# A minibinder against a Thermotogota macro domain protein

The binder covered a surface of a macro domain-containing protein from Thermotogota where two strands and their connecting loop lay between helices rich in acidic residues.

Target sequence: MRRIQLENNRVIEIIQGNITEENTDAIVNAANGYLKHGGGVAGAIVRAGGEVIQKQSNEYVSENGPLNVSDVAITGAGKMRARYVIHVHGPKKSTEGYAKLLYKSFYNILSKGDELELSSISIPAVSSGIFGVPKVECAKAFFKALLDYFNRNPASSIKLIRACNIDDETTNIFEEISLNYF

The 70-residue starting binder met this surface mainly through its first two helices.

Starting sequence: MKRITFSLTVTLVEEAKRRGDRAMTAALRRILARYSSTSDSPEIQRELERVVRKAMSPGEIAAFFRRHLR

Modelled complex:
Amino acid sequence: MRRIQLENNRVIEIIQGNITEENTDAIVNAANGYLKHGGGVAGAIVRAGGEVIQKQSNEYVSENGPLNVSDVAITGAGKMRARYVIHVHGPKKSTEGYAKLLYKSFYNILSKGDELELSSISIPAVSSGIFGVPKVECAKAFFKALLDYFNRNPASSIKLIRACNIDDETTNIFEEISLNYF
Amino acid sequence: MKRITFSLTVTLVEEAKRRGDRAMTAALRRILARYSSTSDSPEIQRELERVVRKAMSPGEIAAFFRRHLR
């Protein structure tokens, strides 16, 4: 675990853990564009939070169409301790320009959190599972987005970001890469 | 009034913020927080309808649904 103190009483924590057990205002789901939550982090979130998450996801897609890459959508978190789930459609490794789109994905998560005036968000390594983006590239996009977002938005309501990943390998990579940005 | 889904409630928060309507924004955020932890209910729909009708004319409401449904 690494804890990084930033300006304006902001903190980044890098932890190994189960994102469905987080008690931040929101947790992030590494989703697909249709918000069909079958496996990976998405499946775990629906299992932990309950059917309401998939129901509200279906309503979103019915009303708005599927998410483009880097887009975000909000649902409630059901039975979980978090209040909201921020679903993001991250790029695959095969997606042209995936690094910029992954950066934009993390930036859009933060922007959406500010729209809802959230204080804390737990974020996994988006796109680094089945979507195939290397974990190092995911970490780079993540920390660059955090750095840029908070520099550009000093009045942001967000005070705590928790990089939360279930496996030690991803957690260690995020800790190592964080030293290049913070 | 048509059922206001969780997704439409989030969109209404954004609309209220664009209008600069602080009272509407605060009221919708409180309802959204309850909606996030529970299933929809007649009470949530009544509260949403009350807030929307207080802040928006019937024409504005109809236009909102036309823009955001299909």

All structures and binding outcomes described here came from computational prediction, and none was measured. Each step mutated the incumbent, the best design up to that point, and was compared with it.

## Helix 2 and the acidic edge

Step 1 made A33E in helix 2, where the alanine had only grazed target Tyr84. The resulting complex was predicted to be tighter than the starting one, and A33E was kept. Glu33 lay against target Arg83 and formed a salt bridge with it, probably supplying a charge partner that alanine could not.

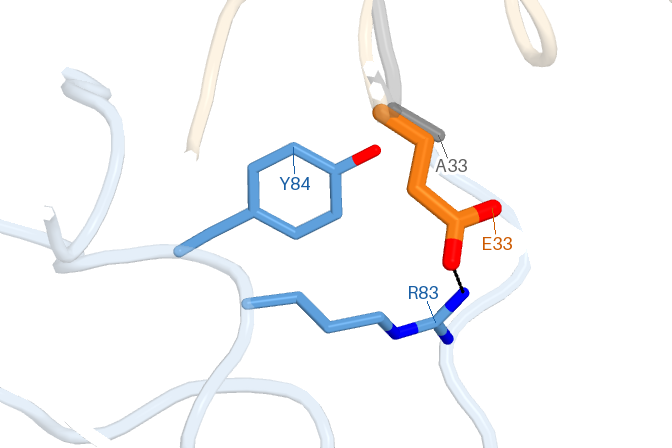
A33E beside target Arg83 and Tyr84, with the old side chain gray, the new one orange and target residues blue. Each close-up shows one of several predicted models, with close polar atoms joined by dashes; some don't hold up in repeat predictions, and the text doesn't count them.

Step 2 combined R29E and S36N in helix 2. Arg29 had formed a salt bridge with target Glu117, while Ser36 had hydrogen-bonded to the backbone of target Ala77, Gly78 and Arg83. With both mutations in place, the binder was expected to bind far more loosely, and the incumbent stayed. Glu29 found no lasting partner, and Asn36 touched target Gly76 but kept only the Ala77 bond. Charge repulsion, crowding at the loop or both may have been responsible.

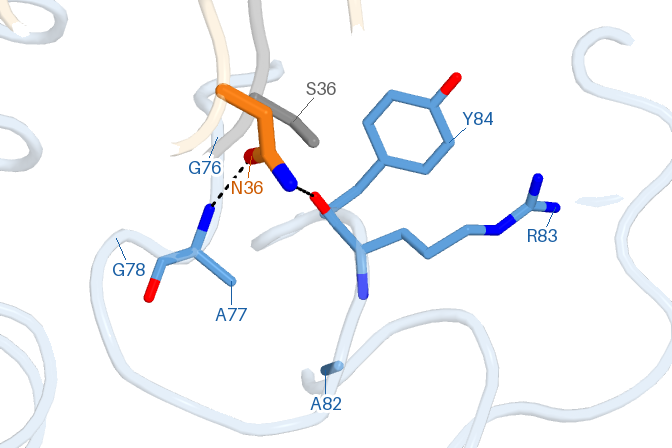
S36N with target Gly76, Ala77, Gly78, Ala82, Arg83 and Tyr84.

Step 3 paired K17R in helix 1 with L69R near the C-terminus. Lys17 had bonded to the backbone of target Asp114 and Glu115 and paired with Glu117; Leu69 had rested on target Glu63. The prediction was a wash, and neither was kept. Arg17 preserved the salt bridge, while Arg69 made no stable contact, suggesting that the leucine had contributed little.

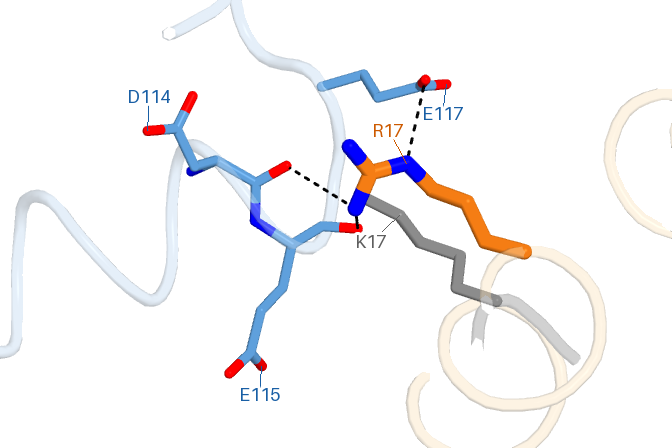
K17R with target Asp114, Glu115 and Glu117.

Step 4 introduced L32R in helix 2, where the leucine had leaned on target Tyr84. This read as a non-event for predicted binding and was set aside. Arg32 hydrogen-bonded to the tyrosine and touched both it and target Leu116, but binder Ser7 and Val10 lost contacts. Gains on one helix may have offset losses on the other.

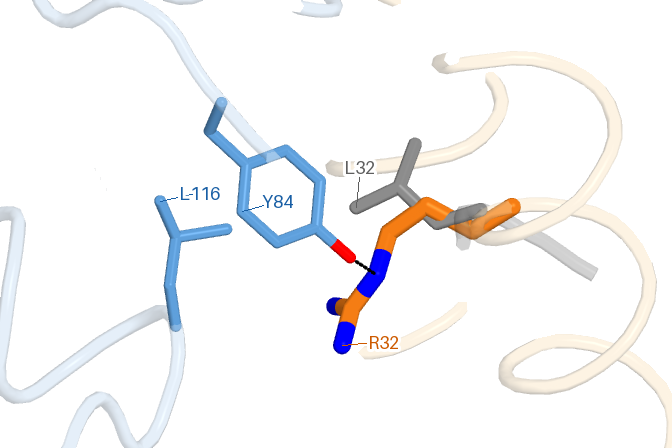
L32R with target Tyr84 and Leu116.

Step 5 tried K17R alone, replacing the lysine that reached target Asp114, Glu115 and Glu117. In the models it appeared neutral, and lysine stayed. Arginine gave up the backbone hydrogen bonds but kept the Glu117 salt bridge, so either positive side chain seemed adequate.

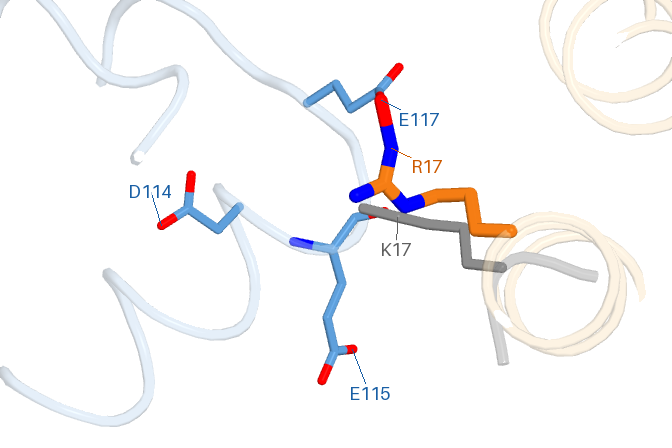
K17R beside target Asp114, Glu115 and Glu117.

## The target's central strands and loop

Step 6 made S37R at the end of helix 2 and S39G in the following loop. Ser37 had brushed target Gly78, and Ser39 had no regular partner. The complex was predicted to be far tighter than with the incumbent, and both were carried forward. Arg37 hydrogen-bonded to the backbone of target Gly78, Met80 and Ala82, while Gly39 skimmed target Val52 and Gln56. Arginine's reach and multiple donors plausibly suited the loop's carbonyls, although the glycine's share was not separated.

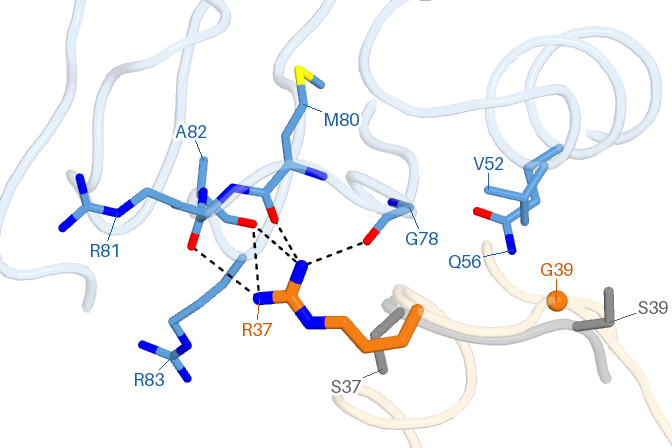
S37R and S39G with target Val52, Gln56, Gly78 and Met80 through Arg83.

Step 7 combined F6H in helix 1 with T38L in helix 2. Phe6 had nestled among target Gln56, Ile74, Thr75, Gly76 and Tyr84, whereas Thr38 had scarcely reached target Val52. Once mutated, the binder was modelled as binding more loosely, and the pair was dropped. His6 bonded to the Gly76 backbone but lost Ile74 and Tyr84, and Leu38 remained peripheral. Poorer hydrophobic packing was a plausible cause, alongside contacts lost by binder Ser36.

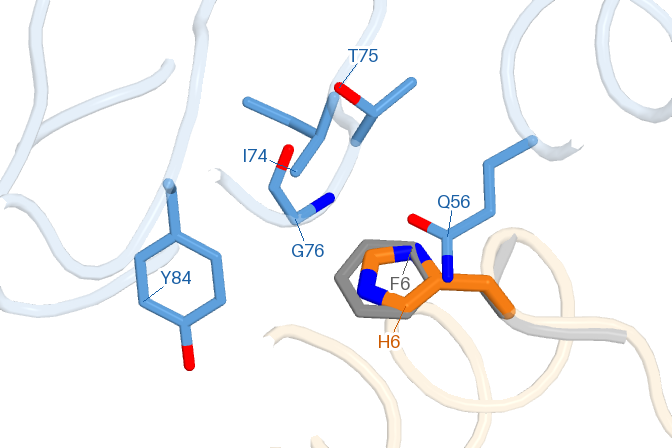
F6H with target Gln56, Ile74, Thr75, Gly76 and Tyr84.

Step 8 made R3K and R37M. Arg3, near the N-terminus, had paired with target Glu59, and Arg37 had held the target loop's backbone. The computed result was a setback, so both arginines stayed. Lys3 retained the salt bridge, but Met37 only grazed target Val52 and Gly78. Methionine's side chain cannot donate hydrogen bonds, which made R37M the likelier cause.

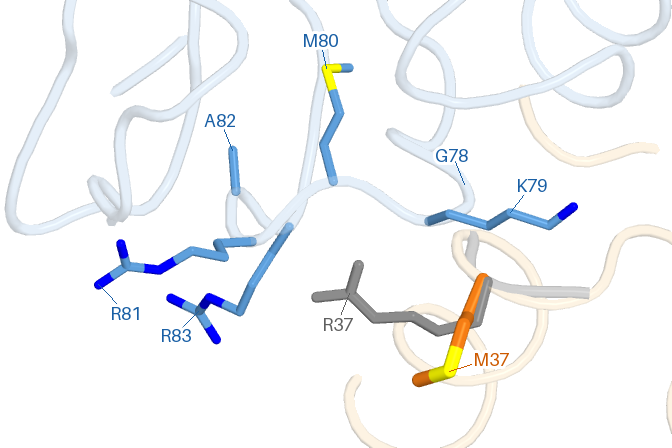
R37M with the target loop from Gly78 to Arg83.

Step 9 introduced S36G. The serine had touched target Gly76 and Tyr84 and bonded to the backbone of Ala77, Gly78 and Arg83. This amounted to a gain for predicted binding, and the variant became the incumbent. Gly36 kept only the backbone-to-backbone bond with Gly78, so the contacts did not explain the gain. Removing the side chain may have let the helix sit more comfortably against the loop.

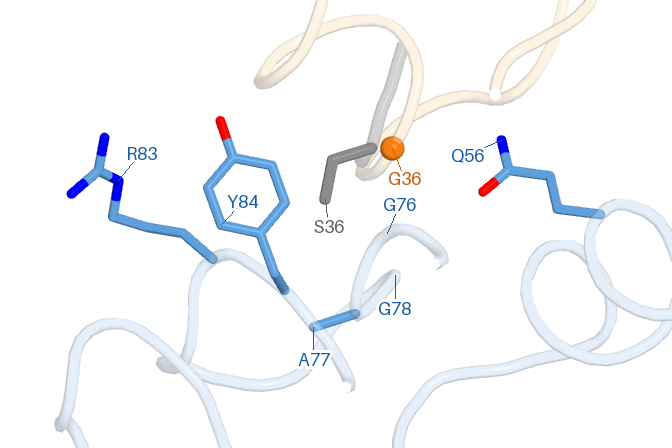
S36G with target Gln56, Gly76, Ala77, Gly78, Arg83 and Tyr84.

## Around target Leu116

Step 10 applied K17R to the updated incumbent, whose lysine had bonded to the backbone of target Glu115 and paired with Glu117. The computed effect appeared neutral, and the mutation was not retained. Arg17 bonded to the backbone of target Asp114 instead and kept the salt bridge, apparently an even exchange.

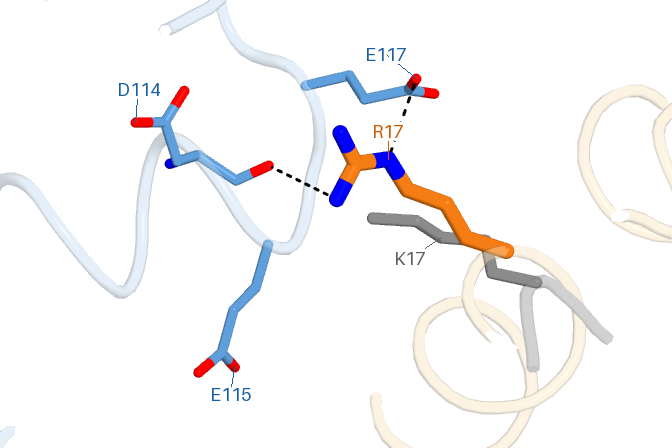
K17R near target Asp114, Glu115 and Glu117.

Step 11 made L32F, replacing the leucine that lay against target Tyr84. The complex was predicted to be far looser than with the incumbent, and leucine stayed. Phe32 touched target Tyr84 and Leu116, so the contacts offered no explanation. Since flexible arginine had been tolerated here, the rigid ring's shape may have been the difficulty.

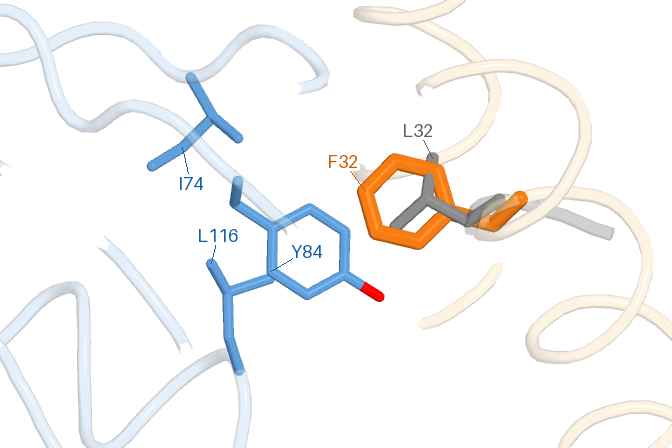
L32F with target Ile74, Tyr84 and Leu116.

Step 12 tried E14Y in helix 1, where the glutamate had sat against the like-charged target Glu115. With tyrosine in place, the binder was expected to bind as before, and the incumbent stood. Tyr14 hydrogen-bonded to target Lys112 and Glu115. Removing the like-charge pairing brought no evident benefit, perhaps because water already screened it.

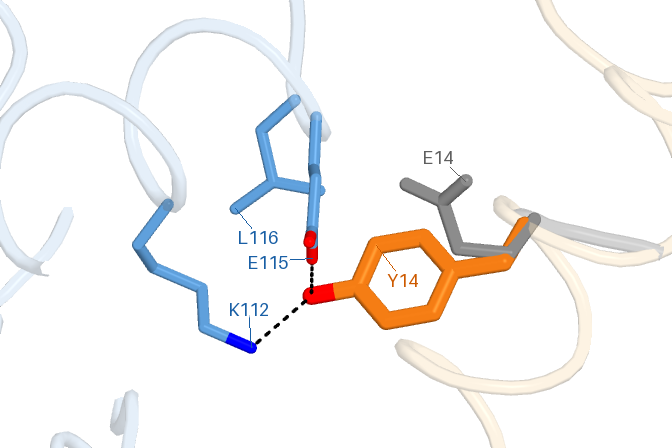
E14Y with target Lys112, Glu115 and Leu116.

## The flanking helices and the strands between them

Step 13 combined S7P, early in helix 1, with R29L. Ser7 had made only glancing contact with target Tyr60, Glu63 and Asn64, and Arg29 had paired with target Glu117. The pair was a predicted improvement and was kept. Pro7 settled against target Glu59 and Tyr60, and Leu29 against target Leu116 and Glu117. Nonpolar packing may have outweighed the lost salt bridge, and proline often suits a helix's first turn, but neither mutation was tested alone.

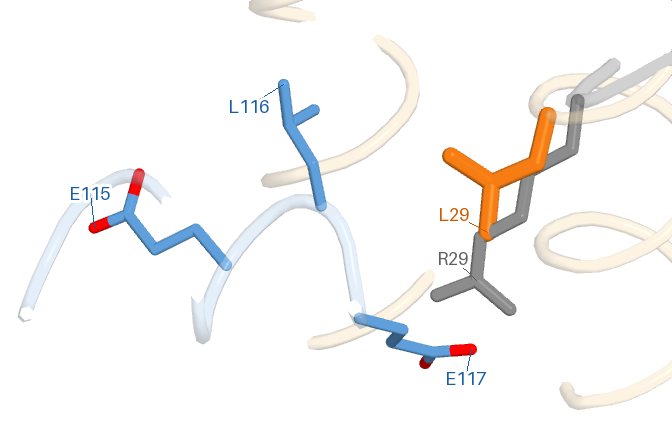
R29L with target Glu115, Leu116 and Glu117.

Step 14 made R70K at the C-terminus, where arginine had lightly touched target Glu63. For modelled binding this was a non-event, and it was not adopted. Lys70 had no persistent contact, consistent with a tail that mattered little.

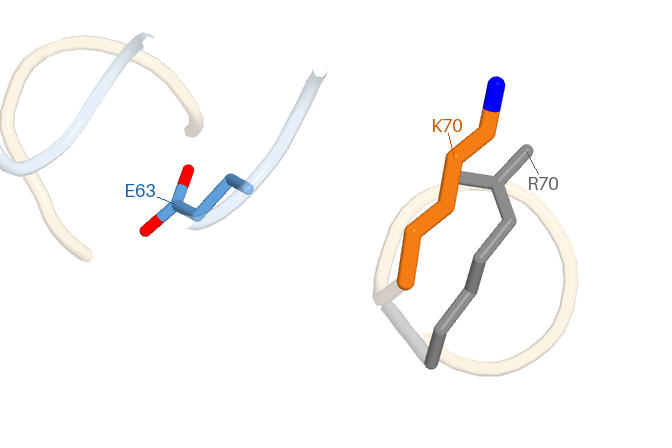
R70K with target Glu63.

Step 15 introduced F6I, replacing the ring that contacted target Gln56, Ile74, Thr75, Gly76 and Tyr84. In the prediction it appeared to compromise binding severely, and phenylalanine stayed. Ile6 reached only Gln56, and binder Gly36 lost its bond to target Gly78 while gaining one to Gln56. The shorter, branched side chain probably could not fill the site, so hydrophobicity alone seemed insufficient.

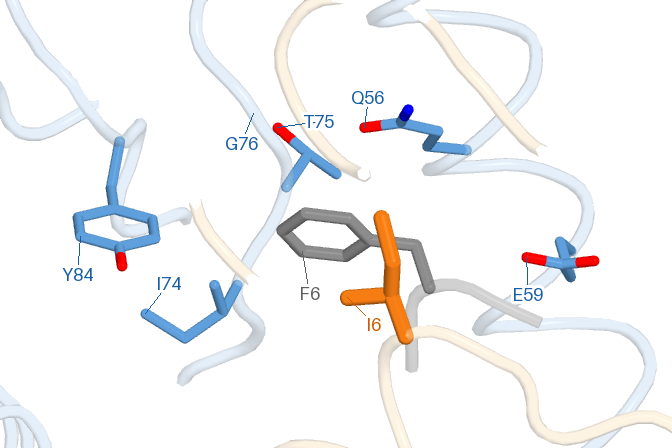
F6I with target Gln56, Glu59, Ile74, Thr75, Gly76 and Tyr84.

## The whole interface

The best design was the incumbent from step 13, carrying S7P, R29L, A33E, S36G, S37R and S39G. It was predicted to bind far better than the start, with a confidently modelled interface.

Final sequence: MKRITFPLTVTLVEEAKRRGDRAMTAALLRILERYGRTGDSPEIQRELERVVRKAMSPGEIAAFFRRHLR

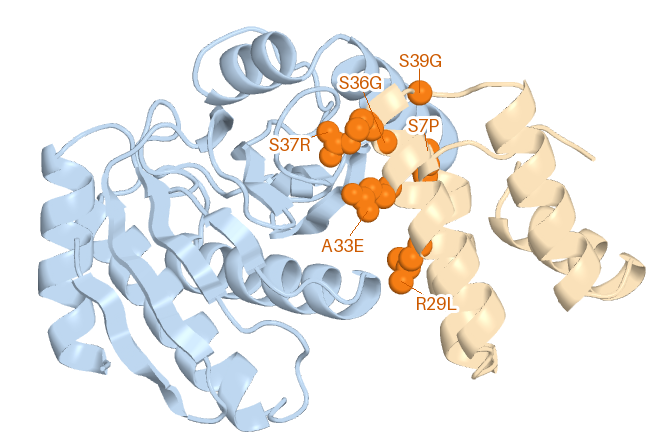
The final complex, with the target pale blue, the binder pale orange and side chains that differ from the start as orange spheres.

The predictions favored a binder that covered the target's strands with well-fitted nonpolar groups and hydrogen-bonded to the adjoining loop. That meant phenylalanine at binder position 6, leucine at 32 against target Tyr84, glycine at 36 beside the loop, and arginine at 37 reaching its backbone, the last introduced together with glycine at 39. Around this center, they favored glutamate at 33 opposite target Arg83, and proline at 7 combined with leucine at 29. Lysine and arginine served equally at 17, and the changes tried at 14, 69 and 70 made little difference.

The clearest substitutions to avoid, according to the predictions, were isoleucine at 6 and phenylalanine at 32. Histidine at 6, glutamate at 29, asparagine at 36 and methionine at 37 were also disfavored, although each was seen only alongside another mutation.